Scientist: The binder covers a run of strands and loops, and an adjoining helix, on a DUF6318 family protein from Nocardioides.

The target sequence is: MRASRWRRSLVAVAAAGLLGFGTSACTSGDDPPKPAPLPTESPSPTGSSSEAPPSLPADAGGSSTRAAKAFARHFVDLVNYASATGDVEAINAVASDSCRVCRGMADGIQDVYSKGGHLEGDGWRVLGTKVLSGGRENERAISLTLLVSSQRRYEKPNSEPIVSDEIRGILDIYMRSTENSWTISRLVQS

The starting 65-residue minibinder is: MEVKNSPIFFKDEGAWAKVHSIEKLSDKKVLITYTNKDGEVKTRPILAAELKTALPVLAYEVFNQ

The predicted pose of the binder on its target:
């Protein structure tokens, strides 16, 4: 009973990985011009290509339903920014302490990036908005129809991507007006 | 978890499939139940990571019950 039998298939994958790493052509012939950076070493610049999160648009000011719709679209922009950069501070800044789903979502994104992974894809796109009725004091609810683009999730620097299918669905955002902005009290996706 | 009030569709072999429910199978897998393009009810296991990427709000509900 040689243990190599149960590891046979994994070894074959490792050999293929070594081939890709080997670009021995870089050293053949003893003219090692500074080879191009190895692919595994340079996945992304250390900084994000976006220098700052999206700003709250001017028409999200106030407490009207029009302003709530503008804020709901802005939230989608914040999610797309966080997914592209790993910077979840703007999501957390608009999330009420009561929105545990908001924090769970932000933590999930941050966890991927903290382990050296990242997310790729075109993110969320708003296809439509609808005002939901059923008012509470100072609370607005906006229903978004979303297209969630196919995305790739890399959980580690050299991992194989996990690919998600394109999805169409609804996200309901409950928010409360503040003196100068909005906070999200609840996210619902059923 | 049943998907009752807001339809969710995913692209299944080039066509939209309607999701009916999502169940946790383990910390790493969920089972989706859906109707495919031919009207057949099917189940498919997918990675939890896939759900968390595509539908993070729903994934939170599935894994924090």
């Amino acid at each position: 009973m040689r243990a190599s039998r149960w590891r046979r298939s994994l070894v074959a994958v490792a050999a293929a990985g070594l081939l890709g790493f080997g670009t021995s052509a870089c050293t053949s012939g003893d003219d090692p011009p500074k080879p191009a950076p190895l692919p595994t070493e340079s996945p992304s610049p250390t900084g994000s290509s976006s220098e700052a999160p999206p700003s709250l648009p001017a028409d999200a000011g106030g407490s009207s339903t029009r302003a709530a719709k503008a804020f709901a679209r802005h939230f989608v922009d914040l999610v797309n920014y966080a997914s592209a950069t790993g910077d979840v501070e703007a999501i957390n800044a608009v999330a009420s302490d009561s929105c545990r789903v908001c924090r769970g979502m932000a933590d999930g994104i941050q966890d991927v990036y903290s382990k050296g992974g990242h997310l790729e894809g075109d993110g969320w796109r708003v296809l439509g908005t609808k005002v939901l009725s059923g008012g509470r004091e100072n609370e607005r609810a906006i229903s978004l129809t979303l297209l969630v683009s196919s995305q790739r999730r890399y959980e580690k620097p050299n991992s194989e991507p996990i690919v998600s299918d394109e999805i169409r669905g609804i996200l309901d955002i409950y928010m409360r007006s503040t003196e100068n902005s909005w906070t999200i009290s609840r996210l619902v996706q059923s | 978890m049943e998907v009752k009030n807001s339809p969710i569709f995913f692209k299944d072999e080039g066509a939209w499939a309607k999701v009916h429910s999502i169940e946790k199978l383990s910390d790493k897998k969920v089972l989706i139940t859906y109707t495919n393009k031919d009207g057949e009810v099917k189940t498919r296991p997918i990675l939890a990571a896939e759900l968390k990427t595509a539908l993070p709000v729903l994934a939170y509900e599935v894994f924090n019950q």

Colleague: The target's strand around Arg168 offers backbone to pair with, and Val101, Met105 and Trp124 offer hydrophobic surface. Every structure and outcome here is a model's prediction, with nothing measured in a lab.

Scientist: The first round combines K4R, F9M and A49R. Binder Lys4 grazes the target's Ser190, Phe9 pairs with and rests against Arg168, and Ala49 touches Arg153. Tighter, looser or the same?

Colleague: Much looser, the model predicts. Arg49 forms a salt bridge with the target's Glu155, while Met9 keeps the backbone pairing but loses the packing. No single replacement can take the blame.

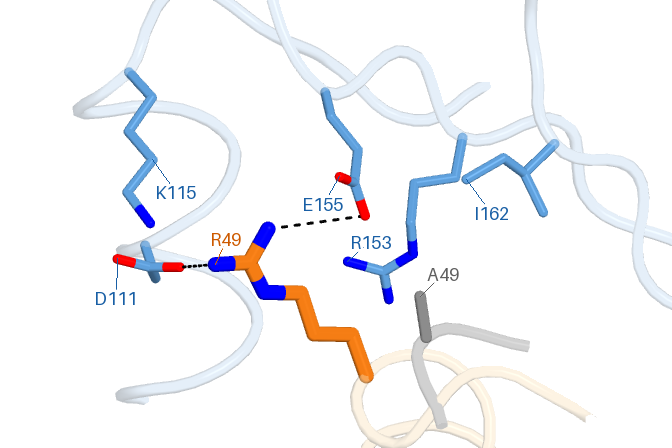
A49R near target Arg153, Glu155 and Ile162, with the old side chain gray, the new one orange and target residues blue. The close-ups each come from a single predicted structure, whose polar contacts are dashed; a bond that most other predictions lack is treated as absent in the text.

Scientist: Consider A49K alone, again replacing the alanine against the target's Arg153. Does it raise, lower or preserve binding?

Colleague: It lowers predicted binding. Lys49 bridges to the target's Glu155 but leaves Arg153. A long, positive side chain may sit poorly so near that arginine.

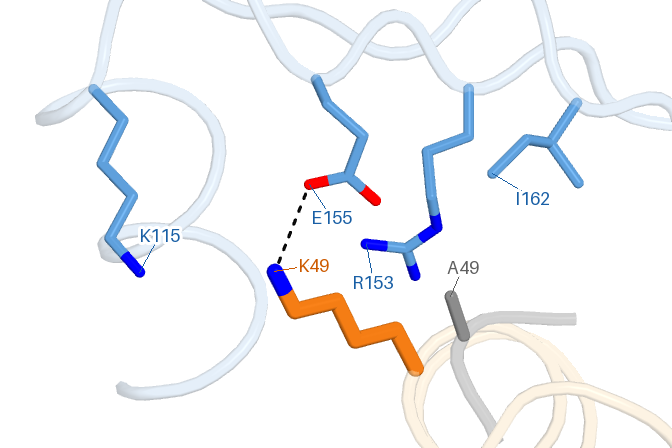
A49K with target Lys115, Arg153, Glu155 and Ile162.

Scientist: Suppose R44A and L47G are present. Binder Arg44 has a salt bridge to the target's Asp165, and Leu47 lies against Ile162. Is this a poorer binder?

Colleague: Yes, far poorer in the prediction. Neither new residue holds a steady contact, and the binder shifts position. Lost contacts could explain it, as could glycine loosening the binder's strand.

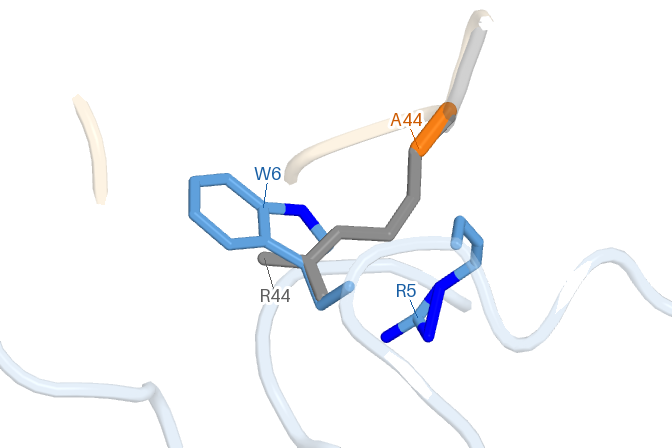
R44A with target Arg5 and Trp6, the old binder overlaid on the new pose.

Scientist: Binder Phe10 rests on the target's Asp165, and Lys52 brushes Arg153. Would F10L with K52M be preferred over the working design?

Colleague: No, the working design is predicted to bind far better. The model cannot place the variant with confidence, so there are no reliable contacts to explain why.

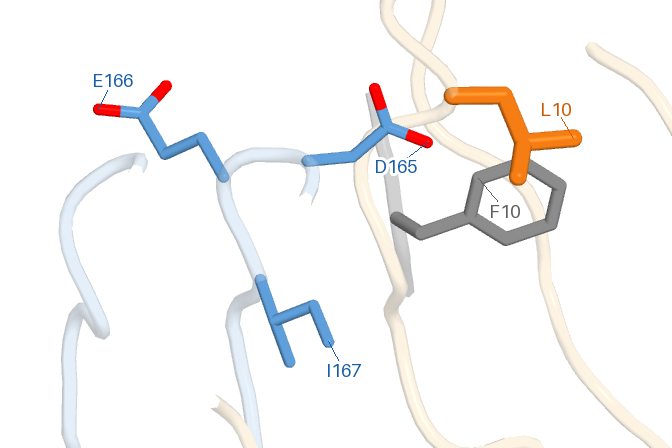
F10L overlaid on the earlier design's pose, with target Asp165, Glu166 and Ile167.

Scientist: Binder Val57 sits among the target's Val101, Leu171, Leu187 and Gln189. Say whether V57N raises binding.

Colleague: It does in the model, and this becomes the working design. Asn57 lies against the target's Met105 and Trp124 and hydrogen-bonds to Gln189. Binder Thr53 gains a bond to Gln151, while Arg44 loses its salt bridge. The gain may come from the amide's bond or from the wider resettling.

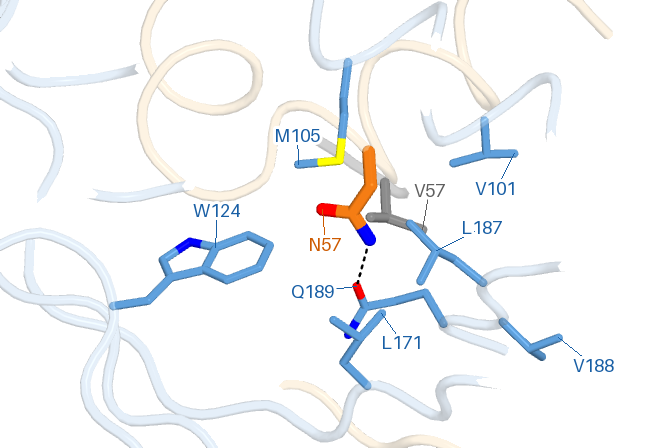
V57N with target Val101, Met105, Trp124 and Gln189.

Scientist: Binder Ser6 now touches the target's Ile170 and Ser190. Is S6L favourable or unfavourable?

Colleague: Strongly unfavourable, as computed, and no dependable pose emerges. Leucine may be too bulky with these particular neighbours, but no contacts confirm that.

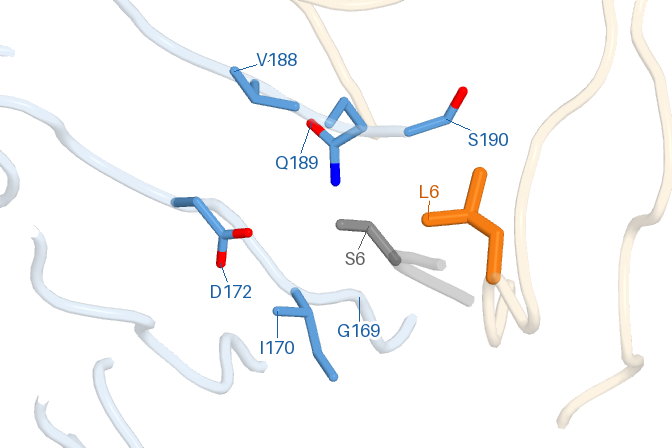
S6L overlaid on the earlier design's pose, with target Gly169, Ile170 and Ser190.

Scientist: Next come P7E and N57M. Binder Pro7 rests on the target's Ile170, and Asn57 contacts Met105, Trp124 and Gln189. What is the verdict?

Colleague: Tighter predicted binding, so both are carried forward. Glu7 pairs with the backbone of the target's Arg168 and forms a salt bridge with its side chain, while binder Asn5 gains backbone bonds to Ile170 and Ser190. Met57 reaches Val101, Trp124, Leu171 and Leu187. Replacing proline frees a backbone NH for strand pairing, and methionine suits a greasy pocket, so either could contribute.

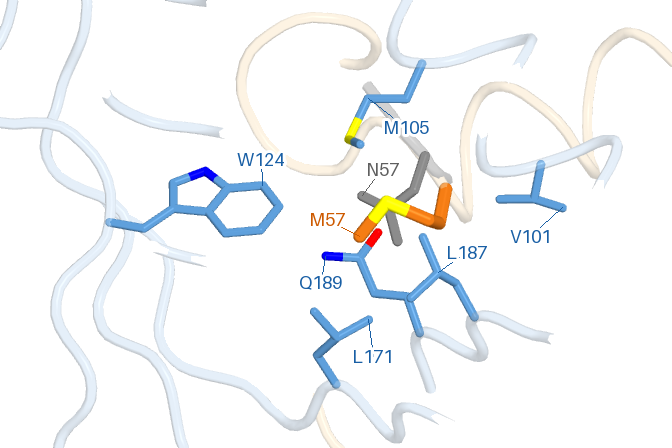
N57M with target Val101, Trp124, Leu171 and Leu187.

Scientist: Consider L55Y. The binder's loop residue Leu55 touches the target's Ile167 and Gln189. What happens to binding?

Colleague: It is predicted to fall. Tyr55 meets the target's Val148 and bonds to the Ile170 backbone, but binder Asn5 loses its pairing there, and Thr53 loses its hydrogen bond to Arg153. The ring seems to unsettle its neighbours in this setting.

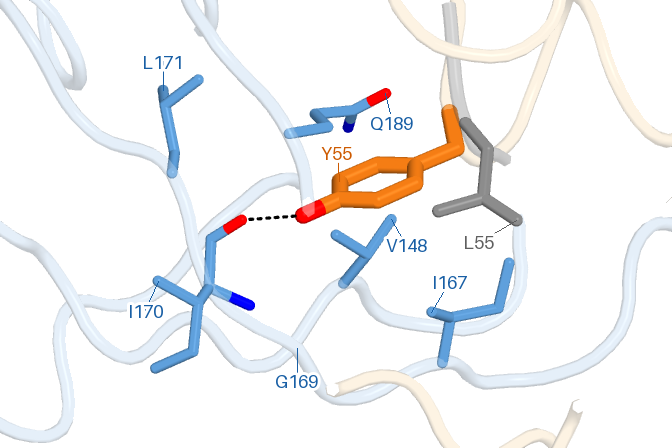
L55Y with target Val148, Ile170 and Gln189.

Scientist: Suppose A49K accompanies L55Y. Binder Ala49 now touches the target's Arg153 and Ile162, and Leu55 still meets Ile167 and Gln189. Does the binder become poorer?

Colleague: Yes, much poorer by the model's estimate. Lys49 bridges to the target's Glu155, and Tyr55 keeps leucine's partners. Binder Thr53 again loses its bond to Arg153, and Met57 its backbone bond to Gln189, which the salt bridge apparently cannot offset.

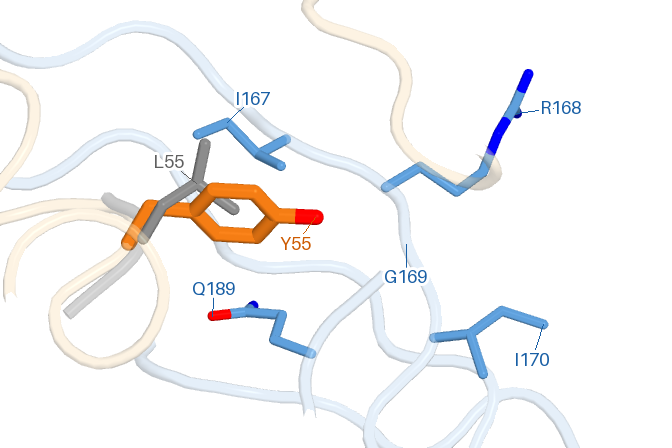
L55Y with target Ile167, Ile170 and Gln189.

Scientist: Would A49K by itself, replacing that alanine against the target's Arg153 and Ile162, be preferred over the working design?

Colleague: No, the working design has far better predicted binding. Lys49 keeps both contacts and adds the Glu155 bridge, but binder Thr53 loses its bond to Arg153, and Glu50 moves near the target's like-charged Asp165. Lysine seems to disturb a site that suits something small.

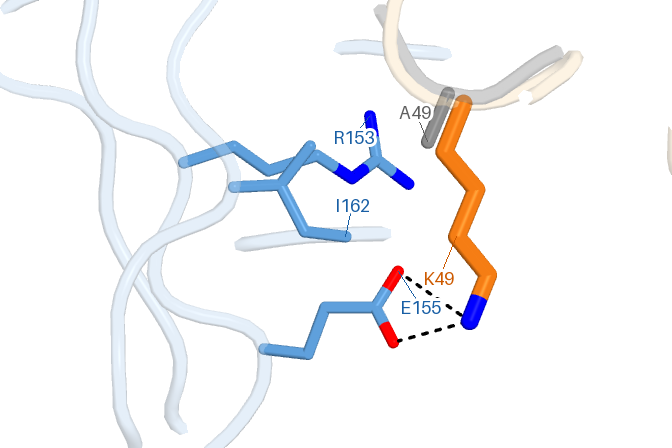
A49K with target Arg153, Glu155 and Ile162.

Scientist: Binder Phe9 now pairs with the backbone of the target's Glu166. Say whether F9Y raises binding.

Colleague: It doesn't; predicted binding is about flat, and Phe9 stays. Tyr9 makes the same backbone contact, which probably leaves the added hydroxyl little to do.

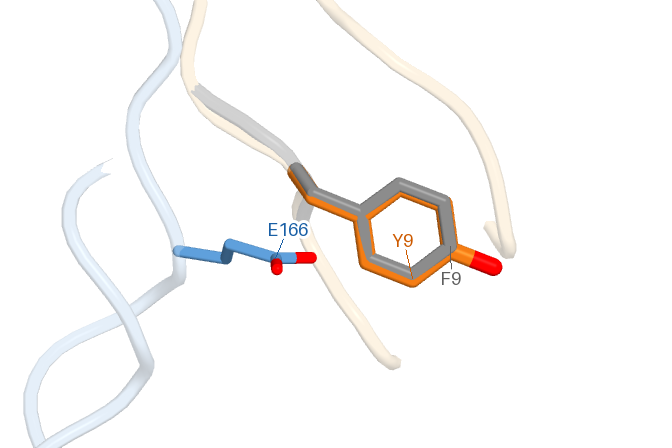
F9Y beside target Glu166.

Scientist: Take S6L, T53S and L55Y together. Binder Ser6 skims the target's Arg168, Gly169 and Ser190. Thr53 touches Gln151 and Ser164 and bonds to Arg153, and Leu55 meets Ile167 and Gln189. Favourable or unfavourable?

Colleague: Favourable in the prediction, and all three enter the working design. Leu6 settles against the target's Ile167. Ser53 touches Leu119 and hydrogen-bonds to Gln151. Tyr55 spreads across Trp124, Val148 and Ile167 and bonds to Gln189.

S6L and L55Y each lowered predicted binding alone, so context matters. The smaller serine may make room for the ring, and Leu6 now sits beside glutamate instead of proline, but neither explanation is isolated.

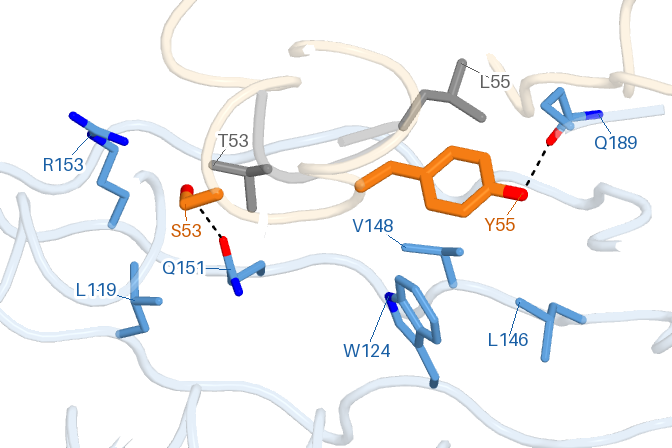
L55Y and T53S with target Leu119, Trp124, Val148, Gln151 and Gln189.

Scientist: Give a verdict on S53Y, which replaces the binder serine touching the target's Leu119 and bonded to Gln151.

Colleague: Looser, as modelled. Tyr53 lies against the target's Trp124, Val148 and Gln151, but the hydrogen bonds to Gln151 go. The binder shifts, and its Asn5 stops pairing with Ile170. The ring probably competes for surface that Tyr55 already covers.

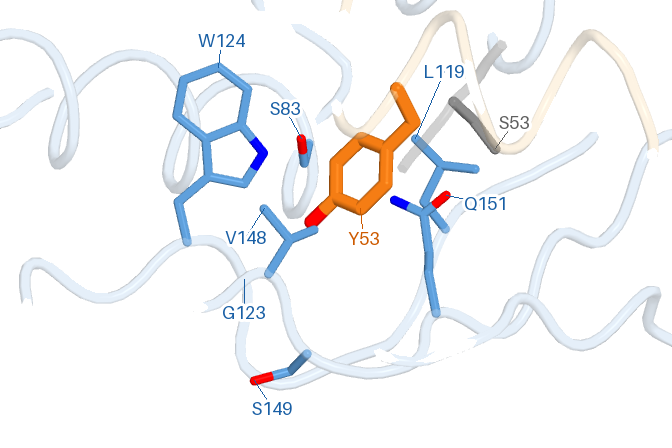
S53Y with target Leu119, Trp124, Val148 and Gln151.

Scientist: Consider K4R, N5A and E7Q. Binder Lys4 grazes the target's Ser190, and Asn5 bonds to Ile170, Gln189 and Ser190. Glu7 has its backbone pairing and salt bridge with Arg168. Is binding raised, lowered or preserved?

Colleague: Roughly preserved in the model, so the working design stands. Arg4 and Ala5 pair with the backbone of the target's Ser190, though the bonds from position 5 to Ile170 and Gln189 go. Gln7 keeps the Arg168 pairing without the salt bridge. Backbone pairing may matter more than charge here, although the replacements could offset one another.

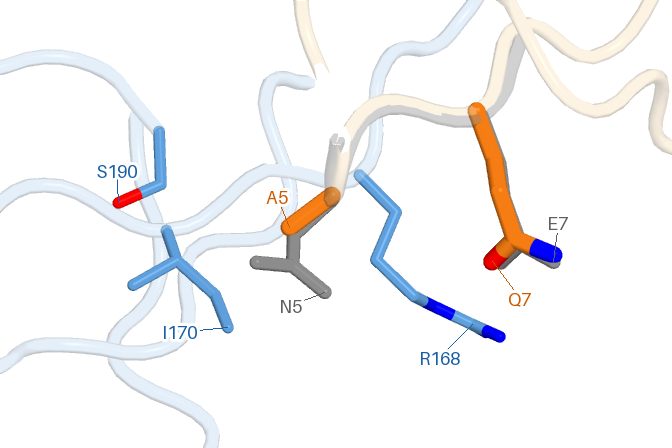
N5A and E7Q with target Arg168, Ile170 and Ser190.

Scientist: Suppose M57V is present. Binder Met57 contacts the target's Val101, Met105, Leu171, Leu187, Val188 and Gln189. Is this a poorer binder?

Colleague: No, it is predicted to be about as good, and methionine stays. Val57 retains the target's Val101, Met105 and Leu171, so methionine's extra reach appears dispensable in this design.

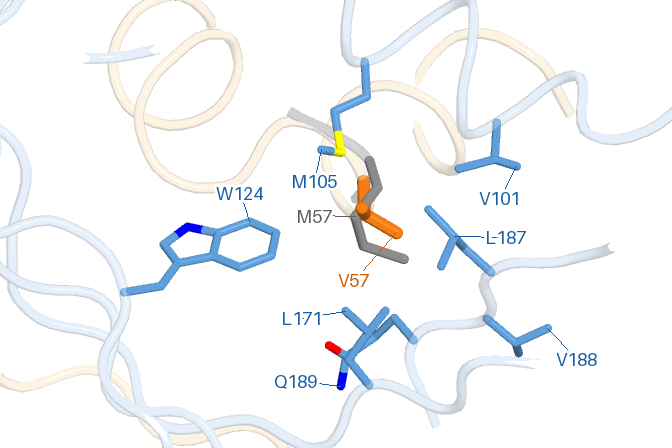
M57V with target Val101, Met105, Leu171 and Leu187.

Scientist: Which design is best overall?

Colleague: The one from round twelve, which differs from the start by S6L, P7E, T53S, L55Y and V57M. Its predicted binding is far better than the start's, and the model is confident about its interface.

Its sequence is: MEVKNLEIFFKDEGAWAKVHSIEKLSDKKVLITYTNKDGEVKTRPILAAELKSAYPMLAYEVFNQ

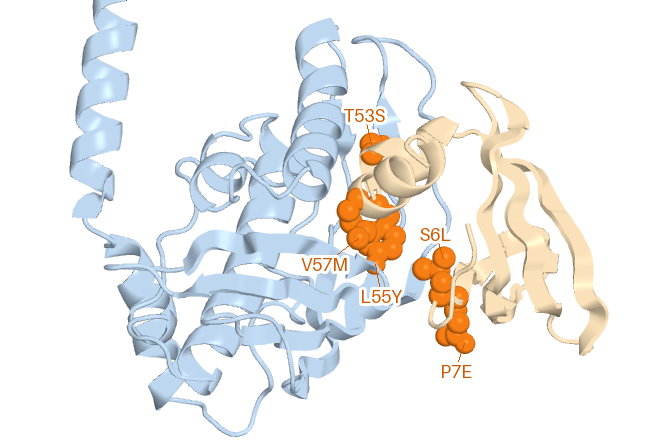
The final complex, target pale blue and binder pale orange, with side chains that differ from the start as orange spheres.

Scientist: What does this target want from a binder?

Colleague: The predictions favour backbone pairing from binder positions 5, 7 and 9 to the target's Ile170, Arg168 and Glu166, with Trp16 lying against that strand. Position 7 seems to suit a residue with a free backbone NH, and its charge looks optional. Position 9 accepts phenylalanine or tyrosine.

They also favour a small, polar residue at binder position 53 by the target's Gln151, together with tyrosine at 55 over Trp124 and Val148 and leucine at 6 against Ile167. Binder Pro56, Met57 and Tyr60 cover the target's helix around Val101 and Met105. Position 57 is flexible: valine matches methionine in the final setting, and asparagine beats valine in the starting one.

The predictions argue against a long, positive side chain at binder position 49, tyrosine at 53, and adding Leu6 or Tyr55 in isolation. They also disfavour stripping Arg44 and Leu47 together, or combining F10L with K52M.